# Side-chain swaps in a minibinder against a CATRA-associated protein

The target is the CATRA-Associated Small Protein domain-containing protein from Streptomyces.

Target sequence, which may be one domain of the protein: MDKWGLIERIARTERWLLVDADWLAVGEAFSLIHRARAAQDPAGVRAALAALEPLEQKQPRRVTNTLGPGVHSISDELNERRSALIVEVSGDPDEHREPPAREAAR

Starting design, a minibinder of 84 residues: SNLTKKQREQVASIINEIKRLLKELEETGDAEAVEKKFKNFVRDQPDPAFAVNAVVEVLEEAKAEGLSEKETLERILKSLIALQ

Here is the predicted structure of the unmutated complex.
Amino acid sequence: MDKWGLIERIARTERWLLVDADWLAVGEAFSLIHRARAAQDPAGVRAALAALEPLEQKQPRRVTNTLGPGVHSISDELNERRSALIVEVSGDPDEHREPPAREAAR
Amino acid sequence: SNLTKKQREQVASIINEIKRLLKELEETGDAEAVEKKFKNFVRDQPDPAFAVNAVVEVLEEAKAEGLSEKETLERILKSLIALQ
């Protein structure tokens, strides 16, 4: 998956509706993406994206769908983490050439 | 529209940059350079998370359809104008 595909996967979580436990899993996936990128570990990035997939499957297809109890939008805190990760990934080289020596700090 | 004033200003700024880049693409034919300039411009906006969010869905749709850089920028331009 290239950089912009990764960014799109992170960006789309802004609109999700999930219970607290699932939002914690989103936060863990964000942390794993950050660490795996710093370690130049594409399998770790893929694992984090795979963890997000079943959470995306829970999203309602219609705006009028009744939400279950405790289902809510992203917290401000987690949304700030989402935004920071988007900015960080945006600074990465486009999928090849010269791995910058642990330049994940953005 | 749901956009704040600051968000509208960023959308307008991206629209203007797309127009400049379409002209550069016509003059140079260098799609790779234009793509890089567009993506760098978006990442350099005052609120990069908002700016990236505003364009990334159309970028990924255009990629899936196999569109040229010209067609991609024109799609994004149309999408952003509709946001205003």
């Amino acid at each position: 998956m290239d950089k912009w595909g990764l960014i799109e996967r992170i960006a789309r979580t802004e609109r999700w509706l999930l219970v607290d436990a699932d939002w914690l899993a989103v936060g863990e996936a964000f942390s794993l993406i950050h660490r795996a990128r710093a370690a130049q570990d594409p399998a770790g990035v893929r694992a984090a994206l795979a963890a997000l997939e079943p959470l995306e499957q829970k999203q309602p297809r219609r705006v009028t769908n009744t939400l279950g109890p405790g289902v809510h939008s992203i917290s401000d805190e987690l949304n700030e983490r989402r935004s920071a990760l988007i900015v960080e990934v945006s600074g990465d080289p486009d999928e090849h050439r010269e791995p910058p020596a642990r330049e994940a700090a953005r | 529209s749901n956009l704040t004033k600051k968000q509208r200003e960023q959308v307008a700024s991206i629209i203007n940059e797309i127009k400049r880049l379409l002209k550069e693409l016509e003059e140079t034919g260098d799609a790779e350079a234009v793509e890089k300039k567009f993506k760098n411009f978006v990442r350099d906006q005052p609120d990069p998370a908002f700016a990236v969010n505003a364009v990334v869905e159309v970028l990924e749709e255009a990629k899936a359809e196999g569109l040229s850089e010209k067609e991609t920028l024109e799609r994004i331009l149309k999408s952003l104008i509709a946001l205003q």

Nothing here comes from an experiment; every structure and every effect on binding is a prediction.

Variant 1. We begin with two swaps, K39H in the binder's second helix and N53D in its third, and predicted binding is weaker. In the starting design, binder Lys39 lies against target Trp4, while binder Asn53 hydrogen-bonds to target Glu14 and Arg82. The variant has no reliable bound arrangement, so we cannot inspect its contacts or divide the loss between the swaps. The starting design remains the current lead.

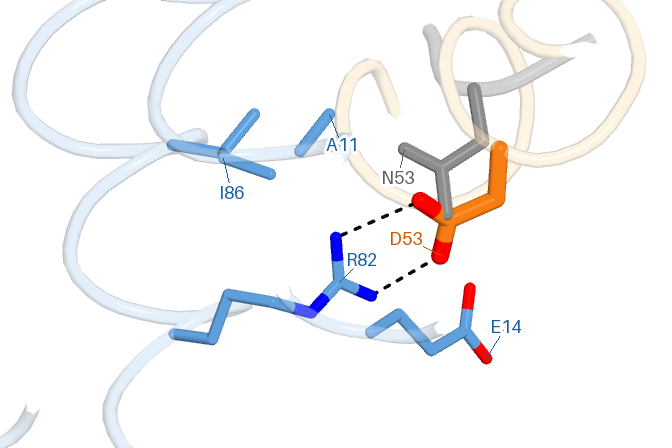
N53D beside target Ala11, Glu14, Arg82 and Ile86, with the old side chain in gray, the new one in orange and the target's residues in blue. Dashes in these pictures mark polar contacts in a single prediction; the text follows the consensus of the predictions, so the two can differ.

Variant 2. E60N, in the third helix, makes a poorer predicted binder. Binder Glu60 rests against target Glu8 and sits near target Asp2, so removing its negative charge might seem helpful. Yet with asparagine there, the binder cannot be placed on the target with confidence. The old contacts do not explain the loss, and Glu60 stays.

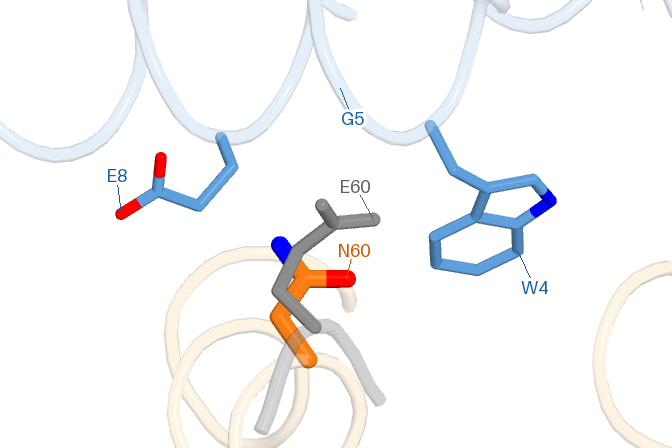
E60N, shown with target Trp4, Gly5 and Glu8.

Variant 3. With R43Y, in the second helix, the modelled interaction gets weaker. Binder Arg43 touches target Ser90 and holds its positive charge close to that of target Lys3. Tyrosine removes the charge but brings a broad, rigid ring, and the bound position becomes uncertain. Losing the charge is apparently not enough by itself, and the swap is dropped.

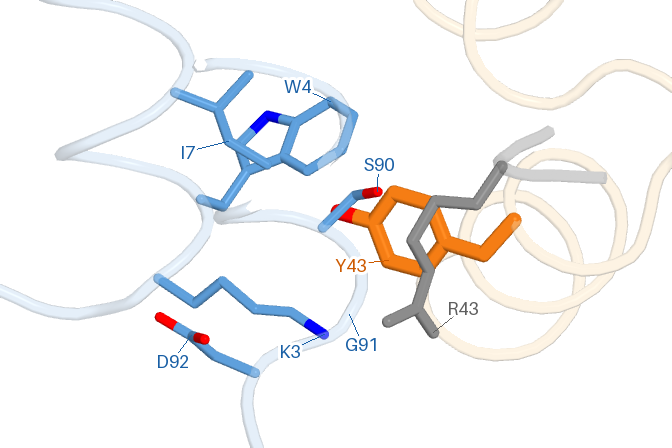
R43Y among target Lys3, Trp4, Ile7 and Ser90.

Variant 4. Now K39H comes alone, and predicted binding is weaker than for the starting design. The long lysine side chain can lay its methylene groups along the ring of target Trp4, which a shorter histidine may fail to do, although there is no trustworthy complex to check. This swap is enough to cause a loss, so the first variant tells us little about N53D. We keep Lys39.

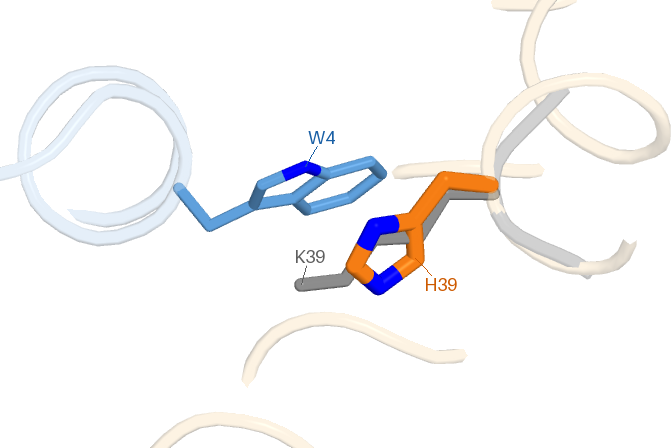
K39H next to target Trp4, with the variant laid onto the earlier design's pose.

Variant 5. R43M gives a far better predicted binder. Where the arginine touches target Ser90 and sits near the like charge of Lys3, binder Met43 nestles against target Lys3, Trp4 and Ile7. The whole binder shifts, bringing its Pro48 onto target Ser90, its Ala49 onto Ile86 and its Val52 onto Ile7. In exchange, binder Glu60 leaves target Glu8, and binder Lys63 loses its salt bridge to target Asp2. Since tyrosine also removes the charge, the likely advantage of methionine is a slim, flexible, nonpolar chain that fits this surface. This design becomes the current lead, and R43M is carried forward.

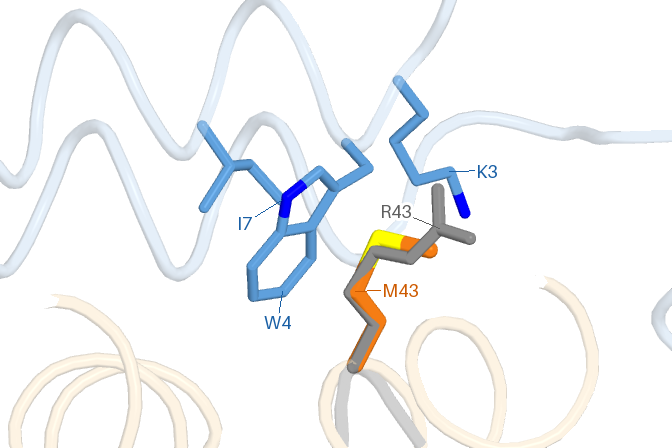
R43M with target Lys3, Trp4 and Ile7, the old binder being laid onto the new pose.

Variant 6. The swap is K39I, and the modelled interaction gets much weaker. Isoleucine still touches target Trp4, as lysine does, but binder Val42, about a turn along the same helix, loses its contact with that ring. A side chain that branches near the backbone may disturb how the helix meets the tryptophan. Together with the histidine result, this suggests that position 39 suits a long, unbranched chain. The current lead is unchanged.

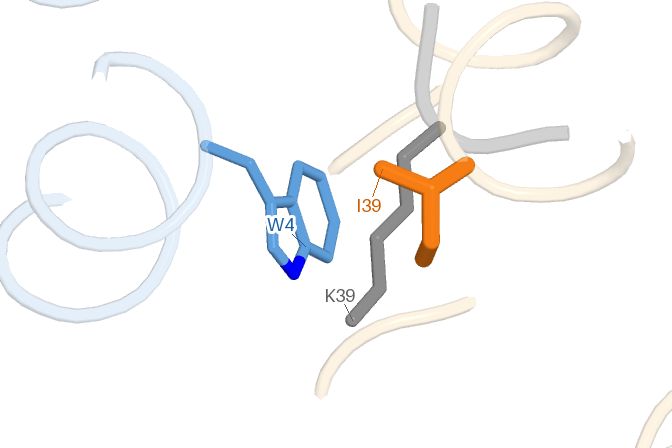
K39I and target Trp4.

Variant 7. Predicted binding is far weaker with N53W. In the current lead, binder Asn53 hydrogen-bonds to target Arg82. Tryptophan gives up that bond and leans on target Glu14 instead. Its side chain has no oxygen to accept a hydrogen bond from arginine, and extra bulk appears to be a poor substitute in this charged patch. The swap is set aside.

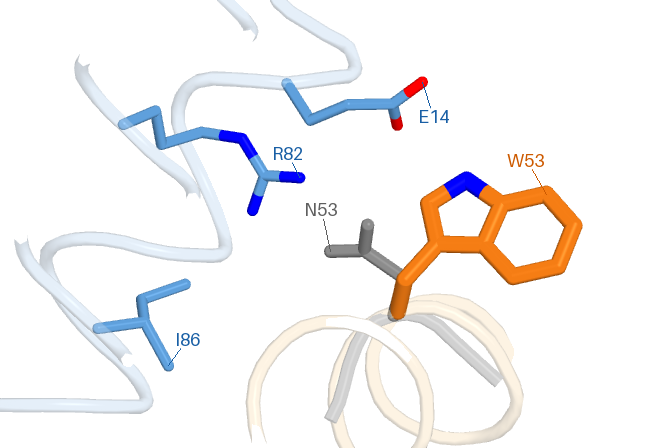
N53W near target Glu14, Arg82 and Ile86.

Variant 8. N40E and M43F, both in the second helix, together make a much poorer predicted binder. Binder Asn40 only grazes target Asp94 and His96, whereas Met43 sits against target Lys3, Trp4 and Ile7. No dependable complex emerges for the variant. Phenylalanine may be too rigid, as we suspect for tyrosine, or the new glutamate may be repelled by Asp94. We cannot separate these possibilities, and neither swap is kept.

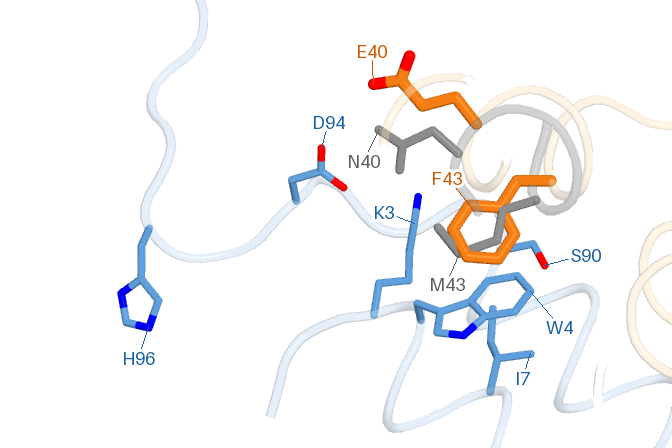
M43F and N40E, with target Lys3, Trp4, Ile7, Ser90, Asp94 and His96.

Variant 9. E26D leaves predicted binding essentially unchanged. Position 26 is in the binder's first helix, and neither glutamate nor aspartate makes a lasting contact with the target from there. Shortening a side chain away from the interface while keeping its charge would be expected to matter little. The current lead keeps Glu26.

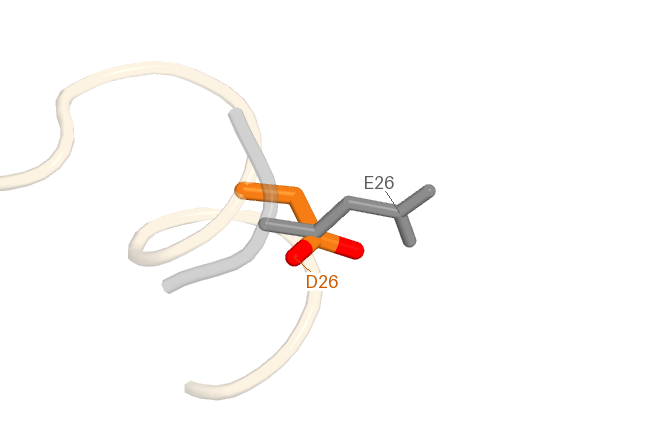
E26D, with no target residue close enough to be drawn.

Variant 10. When L59V and E60I enter the third helix, the modelled interaction gets far weaker. Binder Leu59 presses on target Trp4, but the shorter valine hardly reaches Trp4 or Glu8. Binder Glu60, in the current lead, forms salt bridges with target Arg12 and Arg15; isoleucine keeps contact with Arg12 but has no charge to pair with either. Binder Ala49 also comes off target Ile86. Lost packing and lost charge pairing could both contribute, and both swaps are discarded.

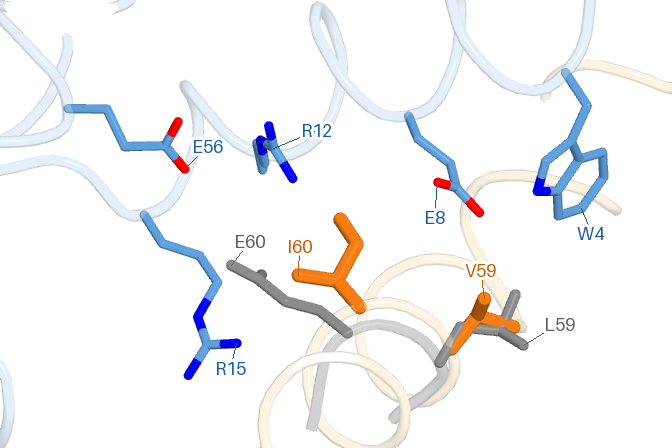
E60I and L59V, shown with target Trp4, Glu8, Arg12 and Arg15.

Variant 11. Next come P48H and E57Q, again in the third helix, and predicted binding is much weaker. Binder Pro48 fits against target Val87 and Ser90, and binder Glu57 lies along target Arg15. Histidine puts a larger, polar ring in place of the compact proline, while glutamine removes a negative charge beside an arginine. Either could hurt, but the variant's placement is too uncertain to tell us more. The current lead stands.

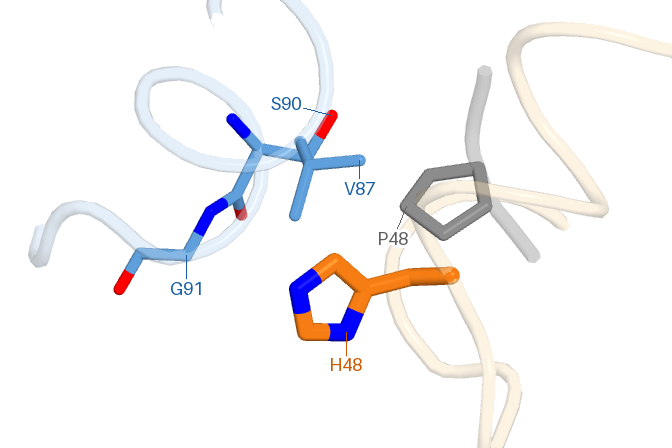
P48H beside target Val87, Ser90 and Gly91.

Variant 12. The design carrying V42A and E60R is a poorer predicted binder. Trimming binder Val42 to alanine leaves only a glancing contact with target Trp4. At binder position 60, arginine still touches target Arg12, but the salt bridges to Arg12 and Arg15 give way to one positive charge beside another. Both changes look unfavorable, although their shares are unknown, and we carry neither forward.

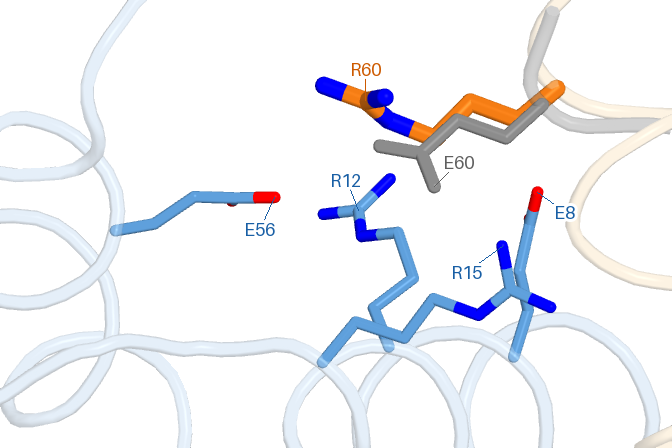
E60R among target Glu8, Arg12, Arg15 and Glu56.

Variant 13. N53Y and E57F put aromatic rings on the third helix, and the modelled interaction gets much weaker. Binder Tyr53, like tryptophan before it, rests on target Glu14 and lacks the hydrogen bond to Arg82. Binder Phe57 touches target Arg12 as well as Arg15, the glutamate's partner. The binder also moves, so that its Leu59 leaves target Trp4 and its Glu60 loses the salt bridge to Arg15. The rings may be accommodated at the expense of more useful contacts, and the current lead stays as it is.

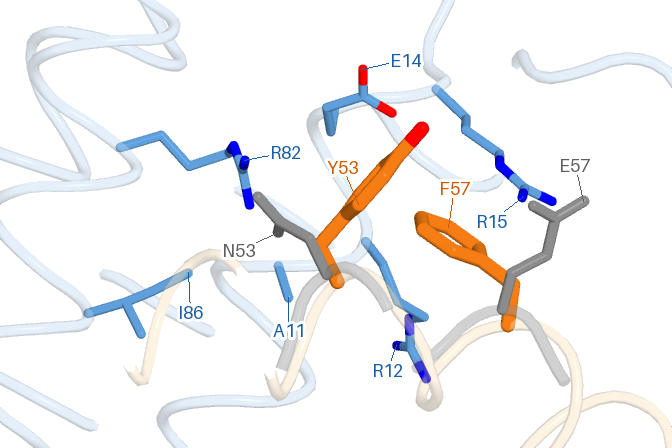
E57F and N53Y, with target Arg12, Glu14, Arg15 and Arg82.

Variant 14. V52L yields a far poorer predicted binder. Binder Val52 sits in the third helix, against target Trp4 and Ile7. Leucine is also nonpolar and only one carbon larger, but it branches farther from the backbone, and the variant finds no convincing position on the target. A reasonable inference is that this spot is already snugly filled. Valine stays.

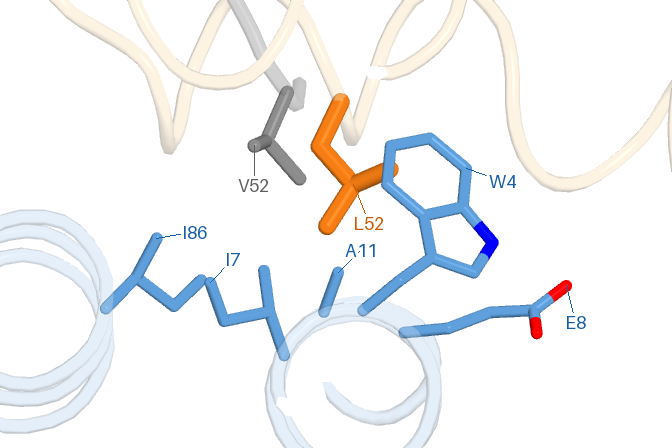
V52L amid target Trp4, Ile7, Glu8, Ala11 and Ile86.

Variant 15. With N53D and L59M, predicted binding is far stronger. Binder Asp53 turns the hydrogen bond with target Arg82 into a salt bridge, despite the like charge of target Glu14 nearby. Binder Met59 keeps leucine's contact with target Trp4, and binder Glu60 regains contact with target Glu8. Aspartate adds charge with almost no change in shape, and flexible methionine may follow the tryptophan ring more closely, but neither swap can take the credit alone. Recall that N53D also appears in the first variant, there alongside the unfavorable K39H and without Met43. Both swaps now join R43M in the current lead.

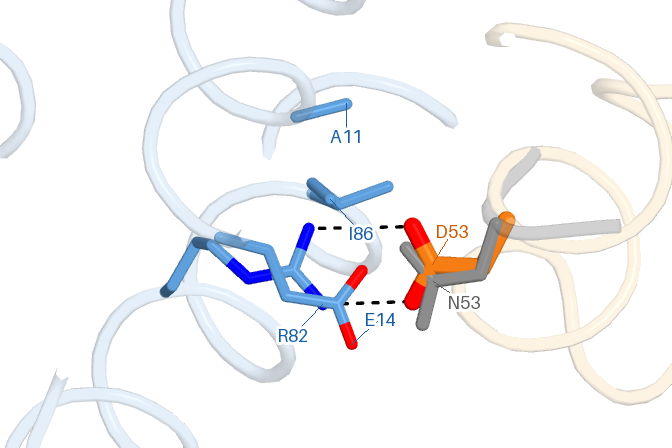
N53D, shown with target Ala11, Glu14, Arg82 and Ile86.

Variant 16. K39D and E60S make the modelled interaction much weaker. In the current lead, binder Lys39 lies on target Trp4, and binder Glu60 touches target Glu8 while pairing with Arg12. Aspartate lacks lysine's long hydrocarbon stretch, and serine has neither the reach nor the charge of glutamate. That reading agrees with the earlier swaps at both positions, but there is no reliable structure to confirm it. Neither is retained.

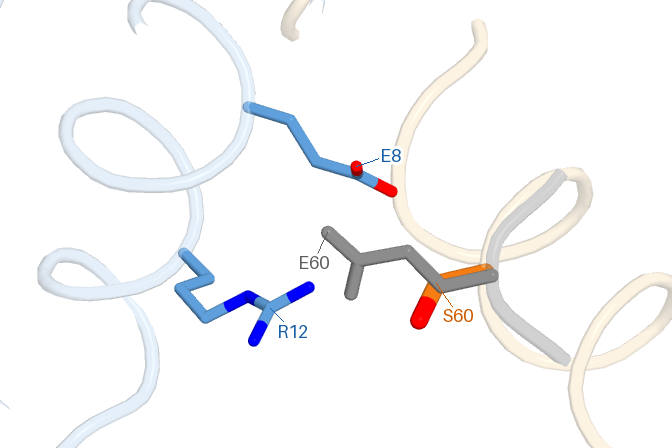
E60S near target Glu8 and Arg12, with the variant laid onto the earlier design's pose.

Variant 17. D53E and E60D preserve both charges, and the result is a much poorer predicted binder. Binder Glu53 still forms a salt bridge with target Arg82, now packing against it too, and remains near Glu14. Binder Asp60 pairs with target Arg12 and Arg15 but no longer packs against Glu8. Elsewhere, binder Pro48 gains target Val87 while binder Val52 loses Ile86. The salt bridges do not explain the loss; perhaps altered side-chain lengths unsettle the nonpolar packing. We stay with the current lead.

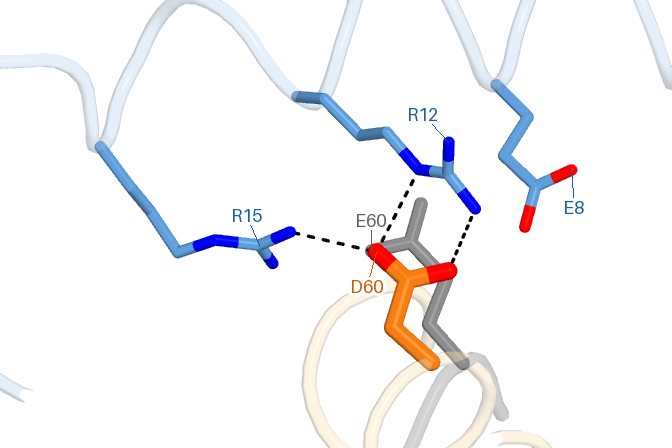
E60D beside target Glu8, Arg12 and Arg15.

Variant 18. For D53A, predicted binding is far weaker. Alanine loses the salt bridge to target Arg82 and merely brushes target Glu14 and Arg15. Again binder Pro48 picks up target Val87, and binder Val52 parts from Ile86. Because this swap comes alone, it shows that Asp53 matters to the prediction, and it suggests that pairing with Arg82 outweighs any repulsion from Glu14. Asp53 is kept.

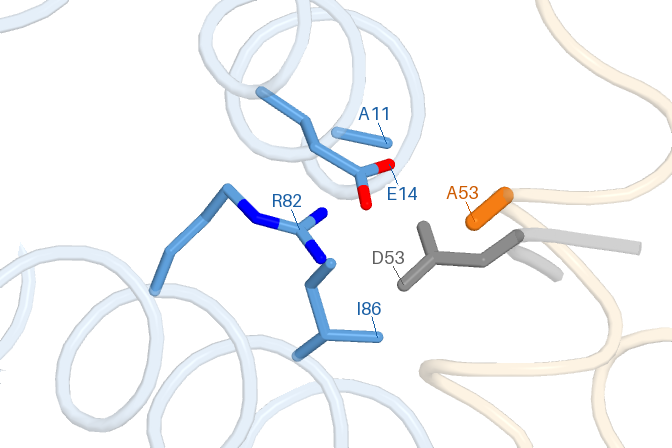
D53A with target Ala11, Glu14, Arg82 and Ile86.

Variant 19. Combining V56G with E57F in the third helix gives a weaker modelled interaction. Binder Val56 rests against target Glu8, and glycine leaves no stable contact there. Binder Phe57 lies on target Arg15, as the glutamate does, and binder Pro48 gains target Val87. Glycine removes packing and tends to loosen helices, while phenylalanine removes a charge near arginine, so either may be responsible. Both swaps are left behind.

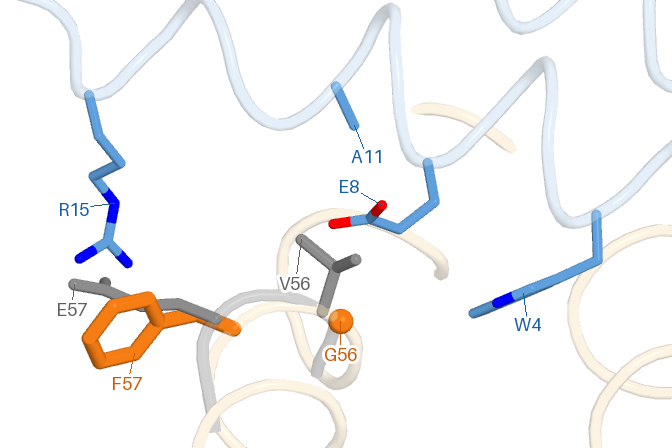
V56G and E57F, with target Trp4, Glu8, Ala11 and Arg15.

The best design overall is variant 15, which carries R43M, N53D and L59M. It is a far better predicted binder than the starting design, and its interface is modelled with confidence.

Final sequence: SNLTKKQREQVASIINEIKRLLKELEETGDAEAVEKKFKNFVMDQPDPAFAVDAVVEVMEEAKAEGLSEKETLERILKSLIALQ

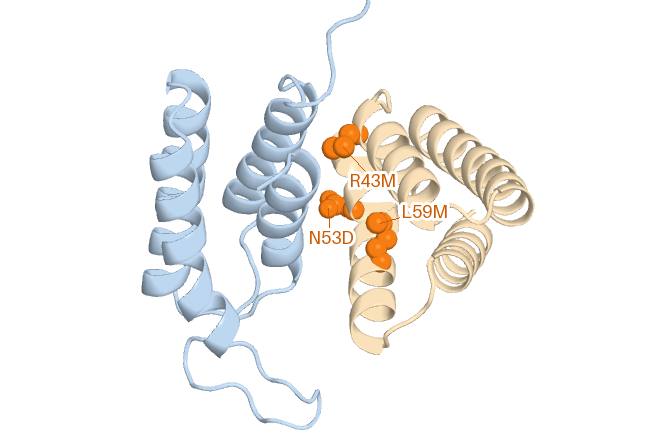
The whole final complex, with the target in pale blue, the binder in pale orange and the side chains that differ from the start as orange spheres.

So what does this target want from a binder? The predictions favor close, mostly nonpolar packing around target Trp4, supplied by Lys39, Val42 and Met43 on the binder's second helix and Val52 and Met59 on its third. Of the side chains tried, long and unbranched lysine does best at 39, flexible and uncharged methionine at 43, and compact valine at 52, where it also meets target Ile7 and Ile86. The support for Val42 and Met59 is less direct, because those positions change only in paired swaps. Small binder residues extend this surface, with Pro48 on target Ser90, Ala49 on Ser83 and Ile86, and Val56 on Glu8.

Around that packing, the predictions favor acidic side chains facing the target's arginines. The clearest case is binder Asp53 with target Arg82. Binder Glu60 pairs with target Arg12, and every variant that replaces it is a poorer predicted binder. Binder Glu57 lies along target Arg15, and binder Asp44 pairs with target Arg97, although no swap tests that pairing.

The predictions argue against aromatic rings at binder positions 43 and 53, shorter or branched side chains at 39, extra bulk at 52, and loss of the negative charge at 53 or 60. They also suggest caution about trimming the residues that touch target Trp4. Even swaps that preserve charge or nonpolar character can greatly weaken predicted binding here, so the favored side chains match this surface in length and shape as well as in chemistry.